The target is a DUF2867 domain-containing protein from Sphingomonadales; the sequence used here may be just one domain of it.

Target sequence: MAGIAACDVPEGSLLAGFGGPEDYRDCFCREVPGTVFLPEYIERFYCSIAFRPERLVLTLMGRGASSKDARALARGETDHIAVWKVIERRDTQILLESAGTGTASWLAVEPLGDGTRLFFGSWVGKPERPVMLALYRLHRLYSRILLGGC

The starting design is a 66-residue minibinder with three helices: DEDDELTEEDKEILKEIVKELIKEFKKAKNDKKKLKKFQKEALKKYGRYSQALFLLVYEKLKKEAQ

Modelled complex:
Amino acid sequence: MAGIAACDVPEGSLLAGFGGPEDYRDCFCREVPGTVFLPEYIERFYCSIAFRPERLVLTLMGRGASSKDARALARGETDHIAVWKVIERRDTQILLESAGTGTASWLAVEPLGDGTRLFFGSWVGKPERPVMLALYRLHRLYSRILLGGC
Amino acid sequence: DEDDELTEEDKEILKEIVKELIKEFKKAKNDKKKLKKFQKEALKKYGRYSQALFLLVYEKLKKEAQ
């Protein structure tokens, strides 16, 4: 995955502050050229080619996320998309929870010289078990694929 | 990096989970009420990973149809 790195969860972030200190978190980052504001990043994430297979599966399951839904979320016009609901949004970061699953997703942008660092992180509040380790690794692989599409 | 790669044991665990999900999906696929229940239970049990698991289920079913 060129240009994608696992990174520490930024201190003071919505991701760092959500849940308990020992809950599972991961965070990935990627640097892209130019200035990317949070609304643009949100739209890129949910409209990306990498996310399209998930949109198809969600649509077949009756929980679709159209490009119109993604743009509405990006503009702050709605507090939900598909199975995710916004817990908190700030100028440069947004935290969404997947209802009933005990998981959350975090998207953030950070200026970096002439470019922008994009973050994608996750939180899981359930205890780890052996089968959960396999699922966490699958999730981390998928997270890298999703971020790579932005 | 090692945390991001699937071990052979991980692959065997995931294969068994996918197998069970396909079995449950096939029981529900022709009944919208049963399909919604299947979705809810999978999301409750596996959280966000159920979407990645559903992608694996989709790919395996697509392969079987070829």

The site spans two helical stretches of the target, P53 to M61 and A134 to R144, with neighbouring loops and strands. It combines hydrophobic side chains with the positively charged R137, R140 and R144. Every structure and binding outcome here is computed, and nothing has been measured.

Each round changes binder residues in the parent, the best design so far. Changes carry forward only when a variant becomes the parent.

Q: Round 1 makes I13A and L53K. Binder I13 rests on target A134, and L53 on target L135 and L138. What happens?

A: Predicted affinity falls, and the binder cannot be placed reliably. Shrinking one hydrophobic contact while putting a charge against two leucines probably costs packing.

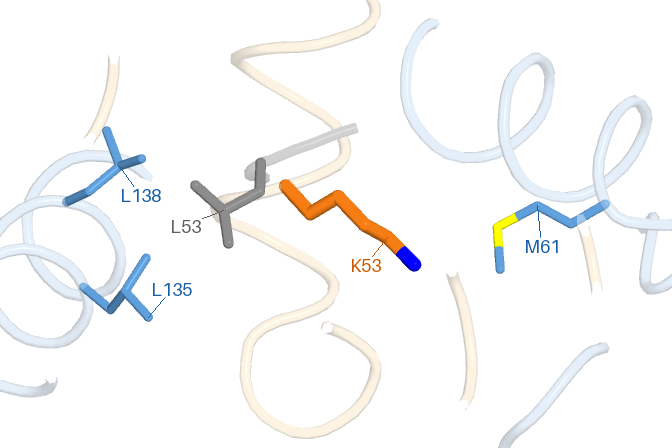
L53K near target L135 and L138, with the old side chain gray, the new one orange and target residues blue. Dashes in these pictures mark polar contacts in a single prediction; the description keeps to bonds found in a majority of the models.

Q: Round 2 combines L43I, Y49F and E59L. L43 grazes target T101, Y49 lies against target M132, L135, Y136 and H139, and E59 has no lasting partner. How does it fare?

A: It scores above the parent and replaces it. F49 exchanges target M132 for V131, I43 still grazes T101, and L59 stays free. This greasy patch may prefer a ring without a hydroxyl, though no change is isolated.

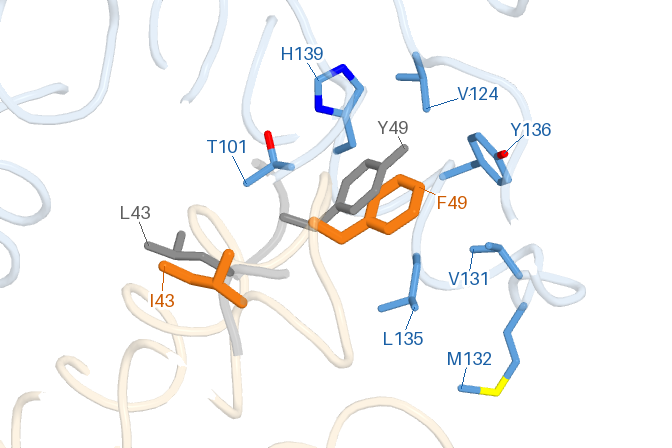
Y49F and L43I with target T101, V131, L135, Y136 and H139.

Q: In round 3, what do L6A and I17L do? L6 meets target R137 and L141, and I17 meets target M132.

A: Predicted affinity falls sharply, leaving no dependable binding arrangement. Alanine may be too short to cover L141 and the arginine's carbon stem, but I17L could contribute.

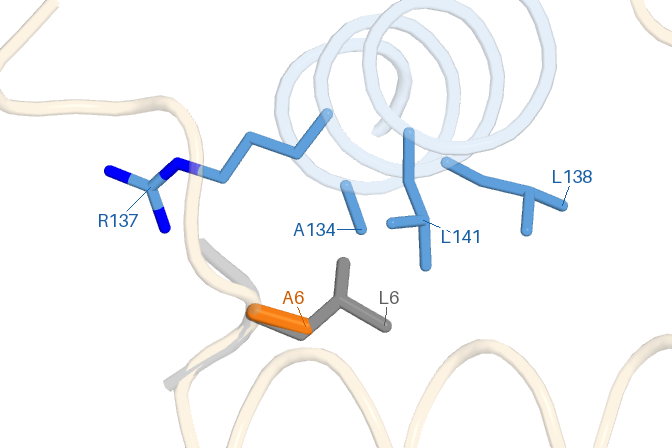
L6A beside target R137, L138 and L141.

Q: Round 4 pairs I17T with I43L. I17 contacts target M132, while I43 brushes target T101. Which way does it go?

A: The variant is inferior by the score. L43 settles against T101, but T17 hardly reaches M132, and binder I13 leaves target A134. A small polar residue probably covers methionine poorly.

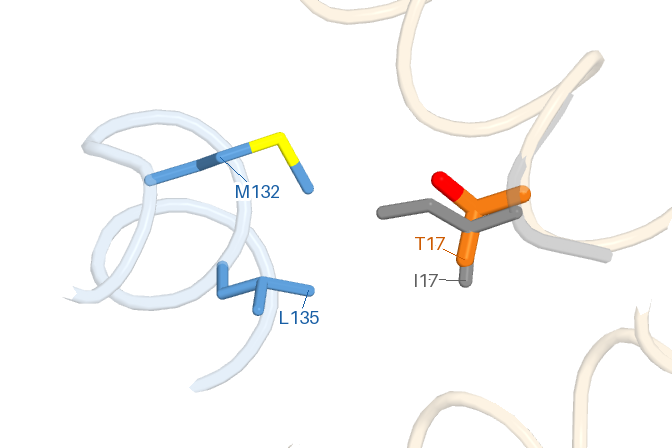
I17T near target M132 and L135.

Q: Round 5 brings E5M and R48P. E5 skims target R137, and R48 lies across target T103, V124 and P127. What follows?

A: The pair is predicted to boost binding, giving a new parent. M5 still only skims R137, and P48 keeps just V124. Contacts do not explain the gain; proline may stiffen the loop carrying binder F49.

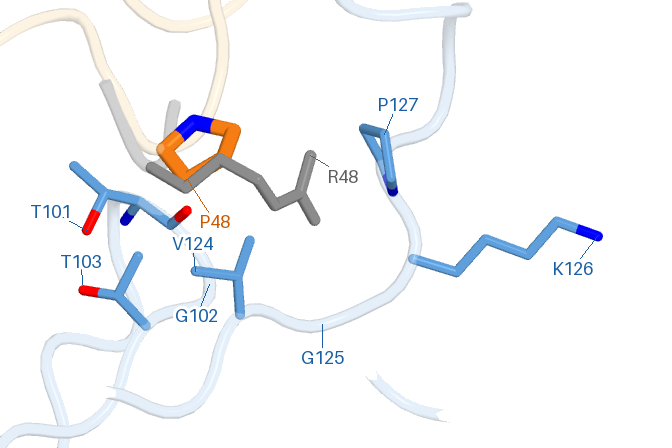
R48P with target T103, V124 and P127.

Q: Round 6 tries Q39T and P48S, where Q39 touches target M61 and P48 touches target V124. What is the effect?

A: The variant scores about level with the parent, which stays. Both contacts persist, and S48 adds a hydrogen bond between its backbone and that of target T101. Binder F54 and Y58 lose target M61 and V57 respectively, perhaps cancelling that gain.

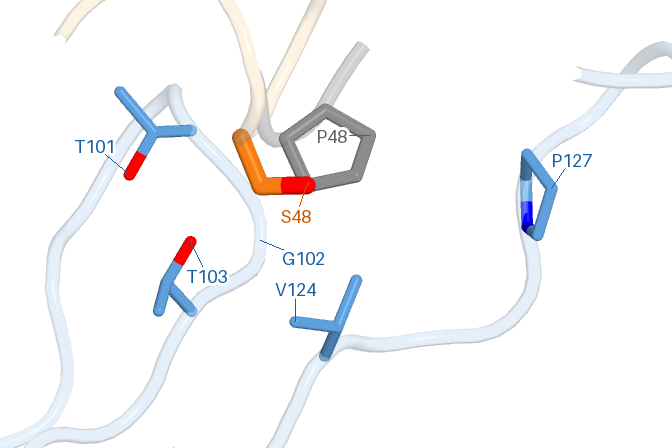
P48S near target T101 and V124.

Q: Round 7 makes I43P and S50E. Both old residues lightly touch target T101, and I43 also grazes target G100. How does the design respond?

A: It scores far below the parent, with no trustworthy placement. Proline probably disrupts binder helix 2, and glutamate may bring an unpaired charge to the interface.

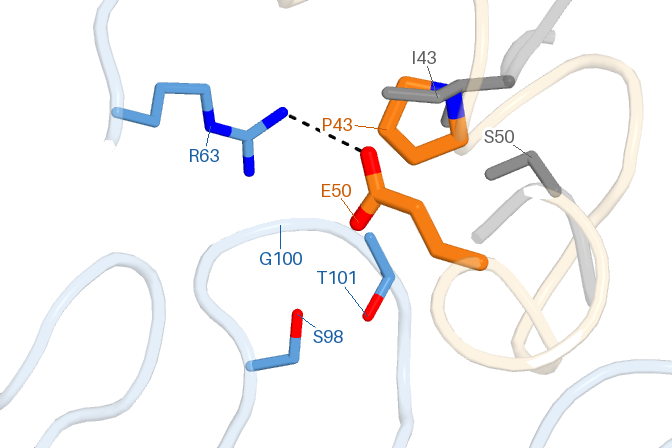
I43P and S50E with target R63, G100 and T101.

Q: What comes of D3L and F54S in round 8? D3 has a backbone hydrogen bond with target R140, and F54 leans on target M61.

A: They are predicted to destabilize the complex greatly. The binder shifts, S54 meets target P53, E54 and Y142, and L3 merely brushes target I145. Binder D4 also loses its salt bridge to R140. Either change may have released an anchor.

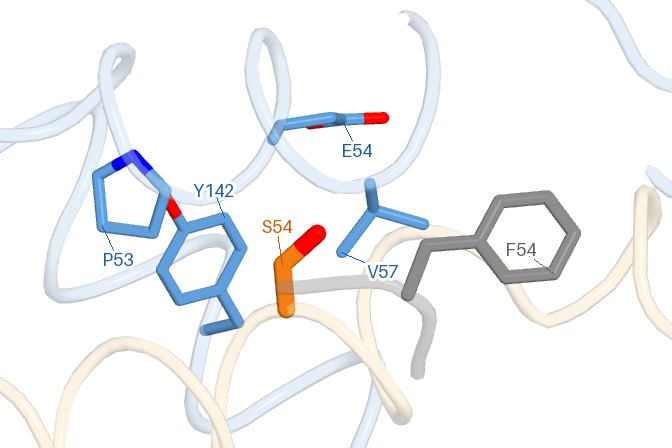
F54S with target P53, E54 and Y142, the old binder overlaid on the new pose.

Q: Round 9 combines I17M, L35A and Y46N. I17 sits on target M132; L35 and Y46 graze target L60 and L135 respectively. What results?

A: Predicted affinity falls. M17 moves to L135, N46 still grazes that leucine, and A35 loses touch with the target. Two smaller side chains in helix 2 may weaken the binder's own core.

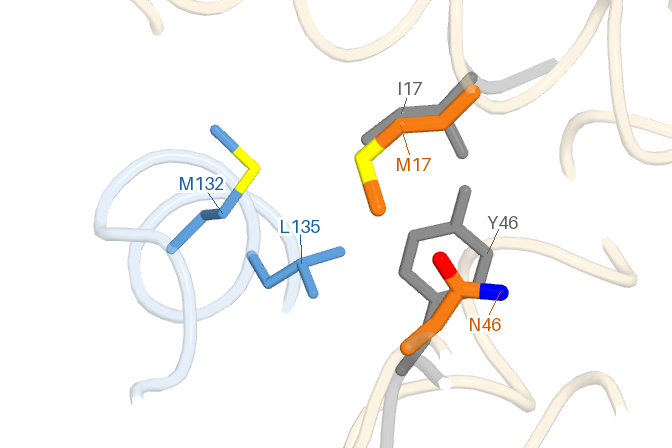
I17M and Y46N beside target M132 and L135.

Q: Round 10 makes L53F and L55I. Binder L53 contacts target L135, and L55 contacts target P53 and Y142. How does this compare?

A: It is far inferior by the score. Yet F53 adds target L138 and I55 adds target E54, so the contacts do not account for the loss. The bulky ring might crowd the interface.

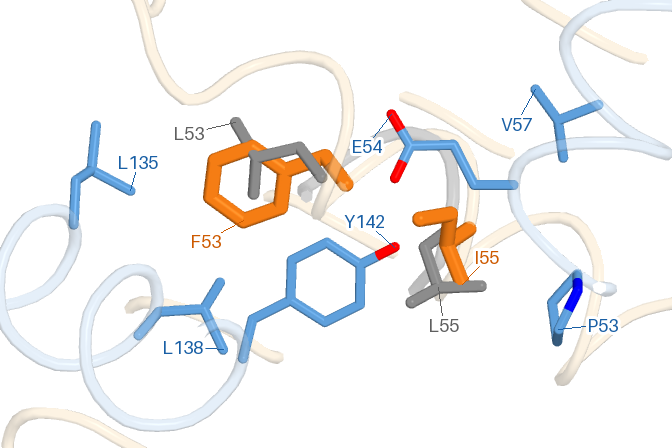
L53F and L55I among target P53, E54, L135, L138 and Y142.

Q: Round 11 introduces Q39F and Q51I. Q39 meets target M61, while Q51 loosely borders target E54, L58, V83, W84 and T101. What happens?

A: Predicted affinity rises, and both changes enter the parent. F39 covers target L60 and M61, I51 rests on E54, and binder F54 gains target V57. Nonpolar side chains likely suit this largely hydrophobic helix better than glutamines, though their separate shares are unknown.

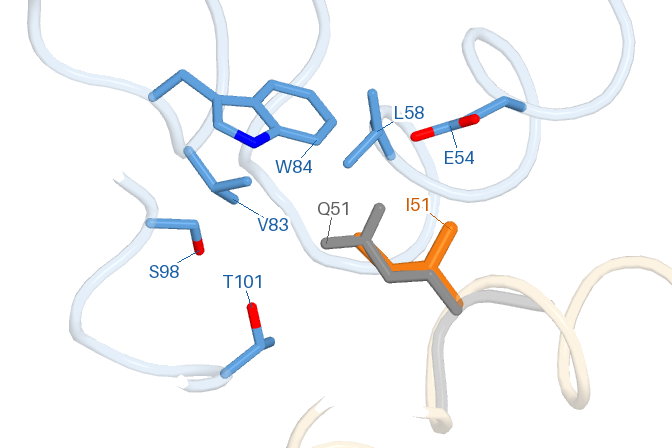
Q51I with target E54, L58, V83 and W84.

Q: Round 12 makes only L56V, at a binder leucine lying against target L138. What does that do?

A: It is predicted to diminish binding. V56 still touches L138, so the cause may be valine's shorter reach or its weaker preference for helices.

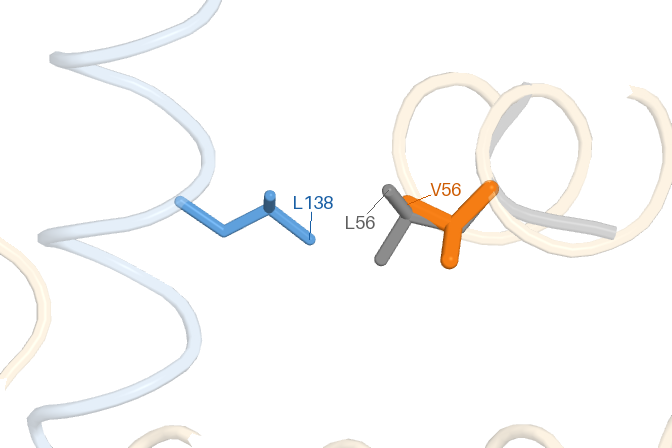
L56V beside target L138.

Q: Round 13 tries L53Q, L55Y and Y58M. Binder L53 meets target L135 and L138, L55 meets target P53 and Y142, and Y58 meets target P53 and L56. How does it fare?

A: Predicted affinity falls steeply, and the binder's position becomes uncertain. Glutamine may be too polar for the leucine pair, and tyrosine too large for position 55.

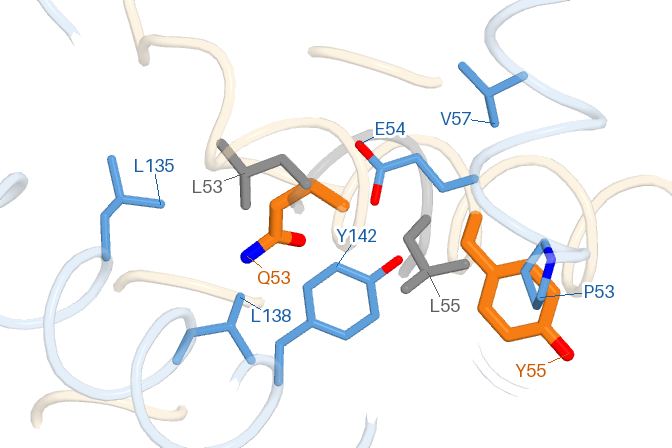
L55Y and L53Q with target P53, L135, L138 and Y142.

Q: Round 14 pairs D10S with L35A. D10 touches target A134 and forms a salt bridge with target R137; L35 brushes target L60. What is the outcome?

A: The variant scores below the parent. S10 keeps A134 but loses the salt bridge, and A35 has no regular partner. The lost charge pair is a plausible cause, although L35A also appears in round 9's decline.

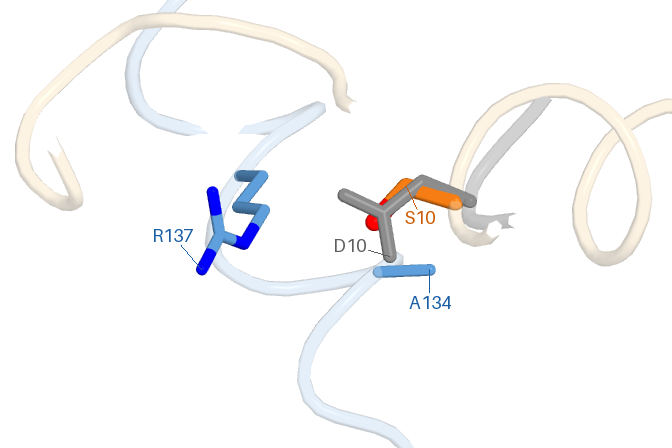
D10S near target A134 and R137.

Q: In round 15, Y58L replaces a ring resting on target P53 and L56. Which way does it go?

A: Predicted affinity is essentially unchanged, and the parent keeps tyrosine. Binder L58 covers target L56 and V57, suggesting that either side chain supplies enough hydrophobic surface.

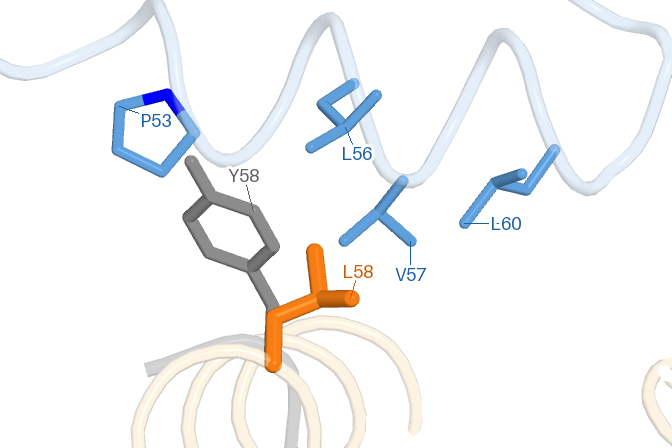
Y58L with target P53, L56 and V57.

Q: Round 16 makes D10Y and I51V. D10 engages target A134 and R137, and I51 touches target E54. What follows?

A: The changes are predicted to diminish binding severely, and no credible docking emerges. Tyrosine cannot supply the charge that pairs with R137, and valine may cover E54 less well.

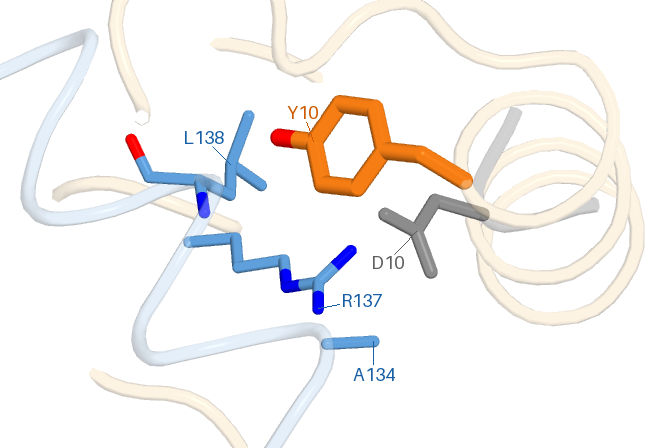
D10Y beside target A134, R137 and L138.

Q: What about D1E and F49V in round 17? D1 skims target R144, while F49 nestles among target V124, V131, L135, Y136 and H139.

A: This design scores far below the parent. E1 behaves like D1, but V49 retains only L135 and H139. Valine probably leaves much of the ring's pocket empty.

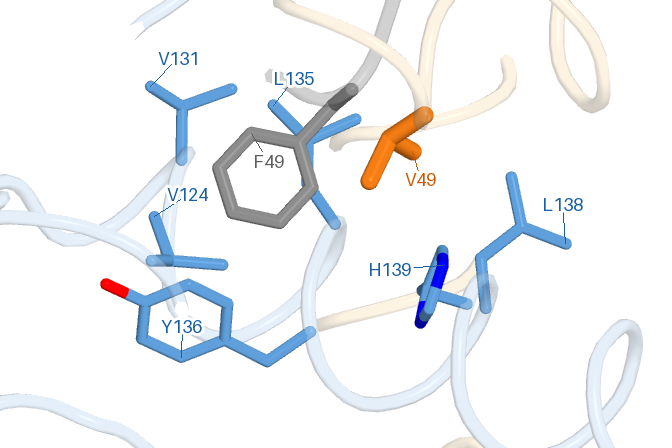
F49V among target V124, V131, L135, Y136 and H139.

Q: Round 18 combines D3E, I51F and L53K. D3 has a backbone hydrogen bond with target R140, I51 meets target E54, and L53 meets target L135 and L138. What results?

A: The set is predicted to destabilize the complex strongly. E3 keeps the bond, but the binder shifts, with F51 on target V57 and K53 on target Y142. Lysine probably suits the leucine pair poorly, consistent with round 1.

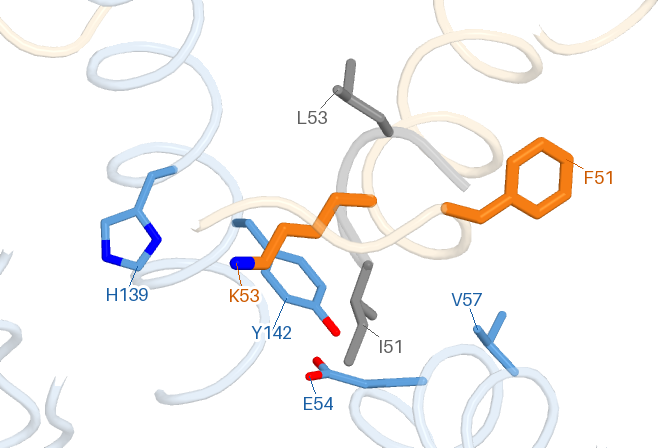
L53K and I51F with target E54, V57 and Y142, the old binder overlaid on the new pose.

Q: Round 19 makes L55V alone, where leucine contacts target P53 and Y142. How does it compare?

A: It is superior by the score and becomes the parent. V55 keeps both partners and adds target E54. Binder I17, F25 and Y46 now reach target M132, L60 and L135 respectively, so a smaller residue may let the whole binder sit closer.

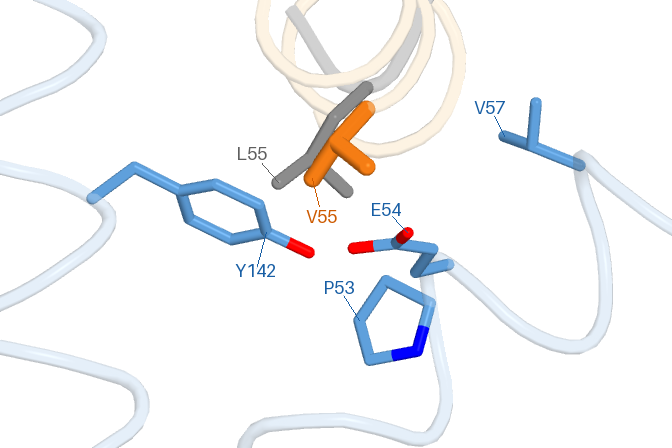
L55V with target P53, E54 and Y142.

The round 19 design is the best overall, scoring far above the start with a confidently predicted interface. It carries E5M, Q39F, L43I, R48P, Y49F, Q51I, L55V and E59L.

Final sequence: DEDDMLTEEDKEILKEIVKELIKEFKKAKNDKKKLKKFFKEAIKKYGPFSIALFVLVYLKLKKEAQ

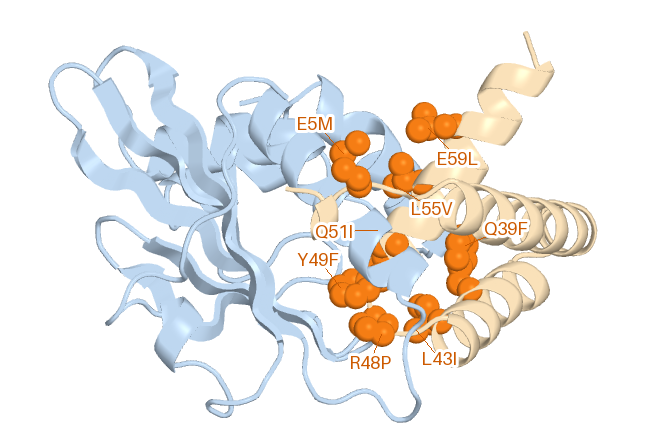
The final complex, with the target pale blue, the binder pale orange and side chains that differ from the start as orange spheres.

The predictions favor a closely fitted hydrophobic interface with an acidic edge. Binder F49 fills the pocket by target L135, Y136 and H139, and leucines at binder 53 and 56 cover target L138. Along the target helix from P53 to M61, they favor phenylalanines at binder 39 and 54, isoleucine at 51 and a compact valine at 55, while 58 accepts tyrosine or leucine. At the edge, binder D4 pairs with target R140 and R144, and D10 with target R137, with binder L6 packed alongside.

Most warnings come from combined changes and are therefore tentative. In the binder, the predictions disfavor polar or bulkier residues at 53, small ones at 6, 49 and 54, and losing the acid at 10. Proline appears to suit the loop at 48, but not the helix at 43. Size needs judging at each position: the same change from leucine to valine raises predicted affinity at 55 and lowers it at 56.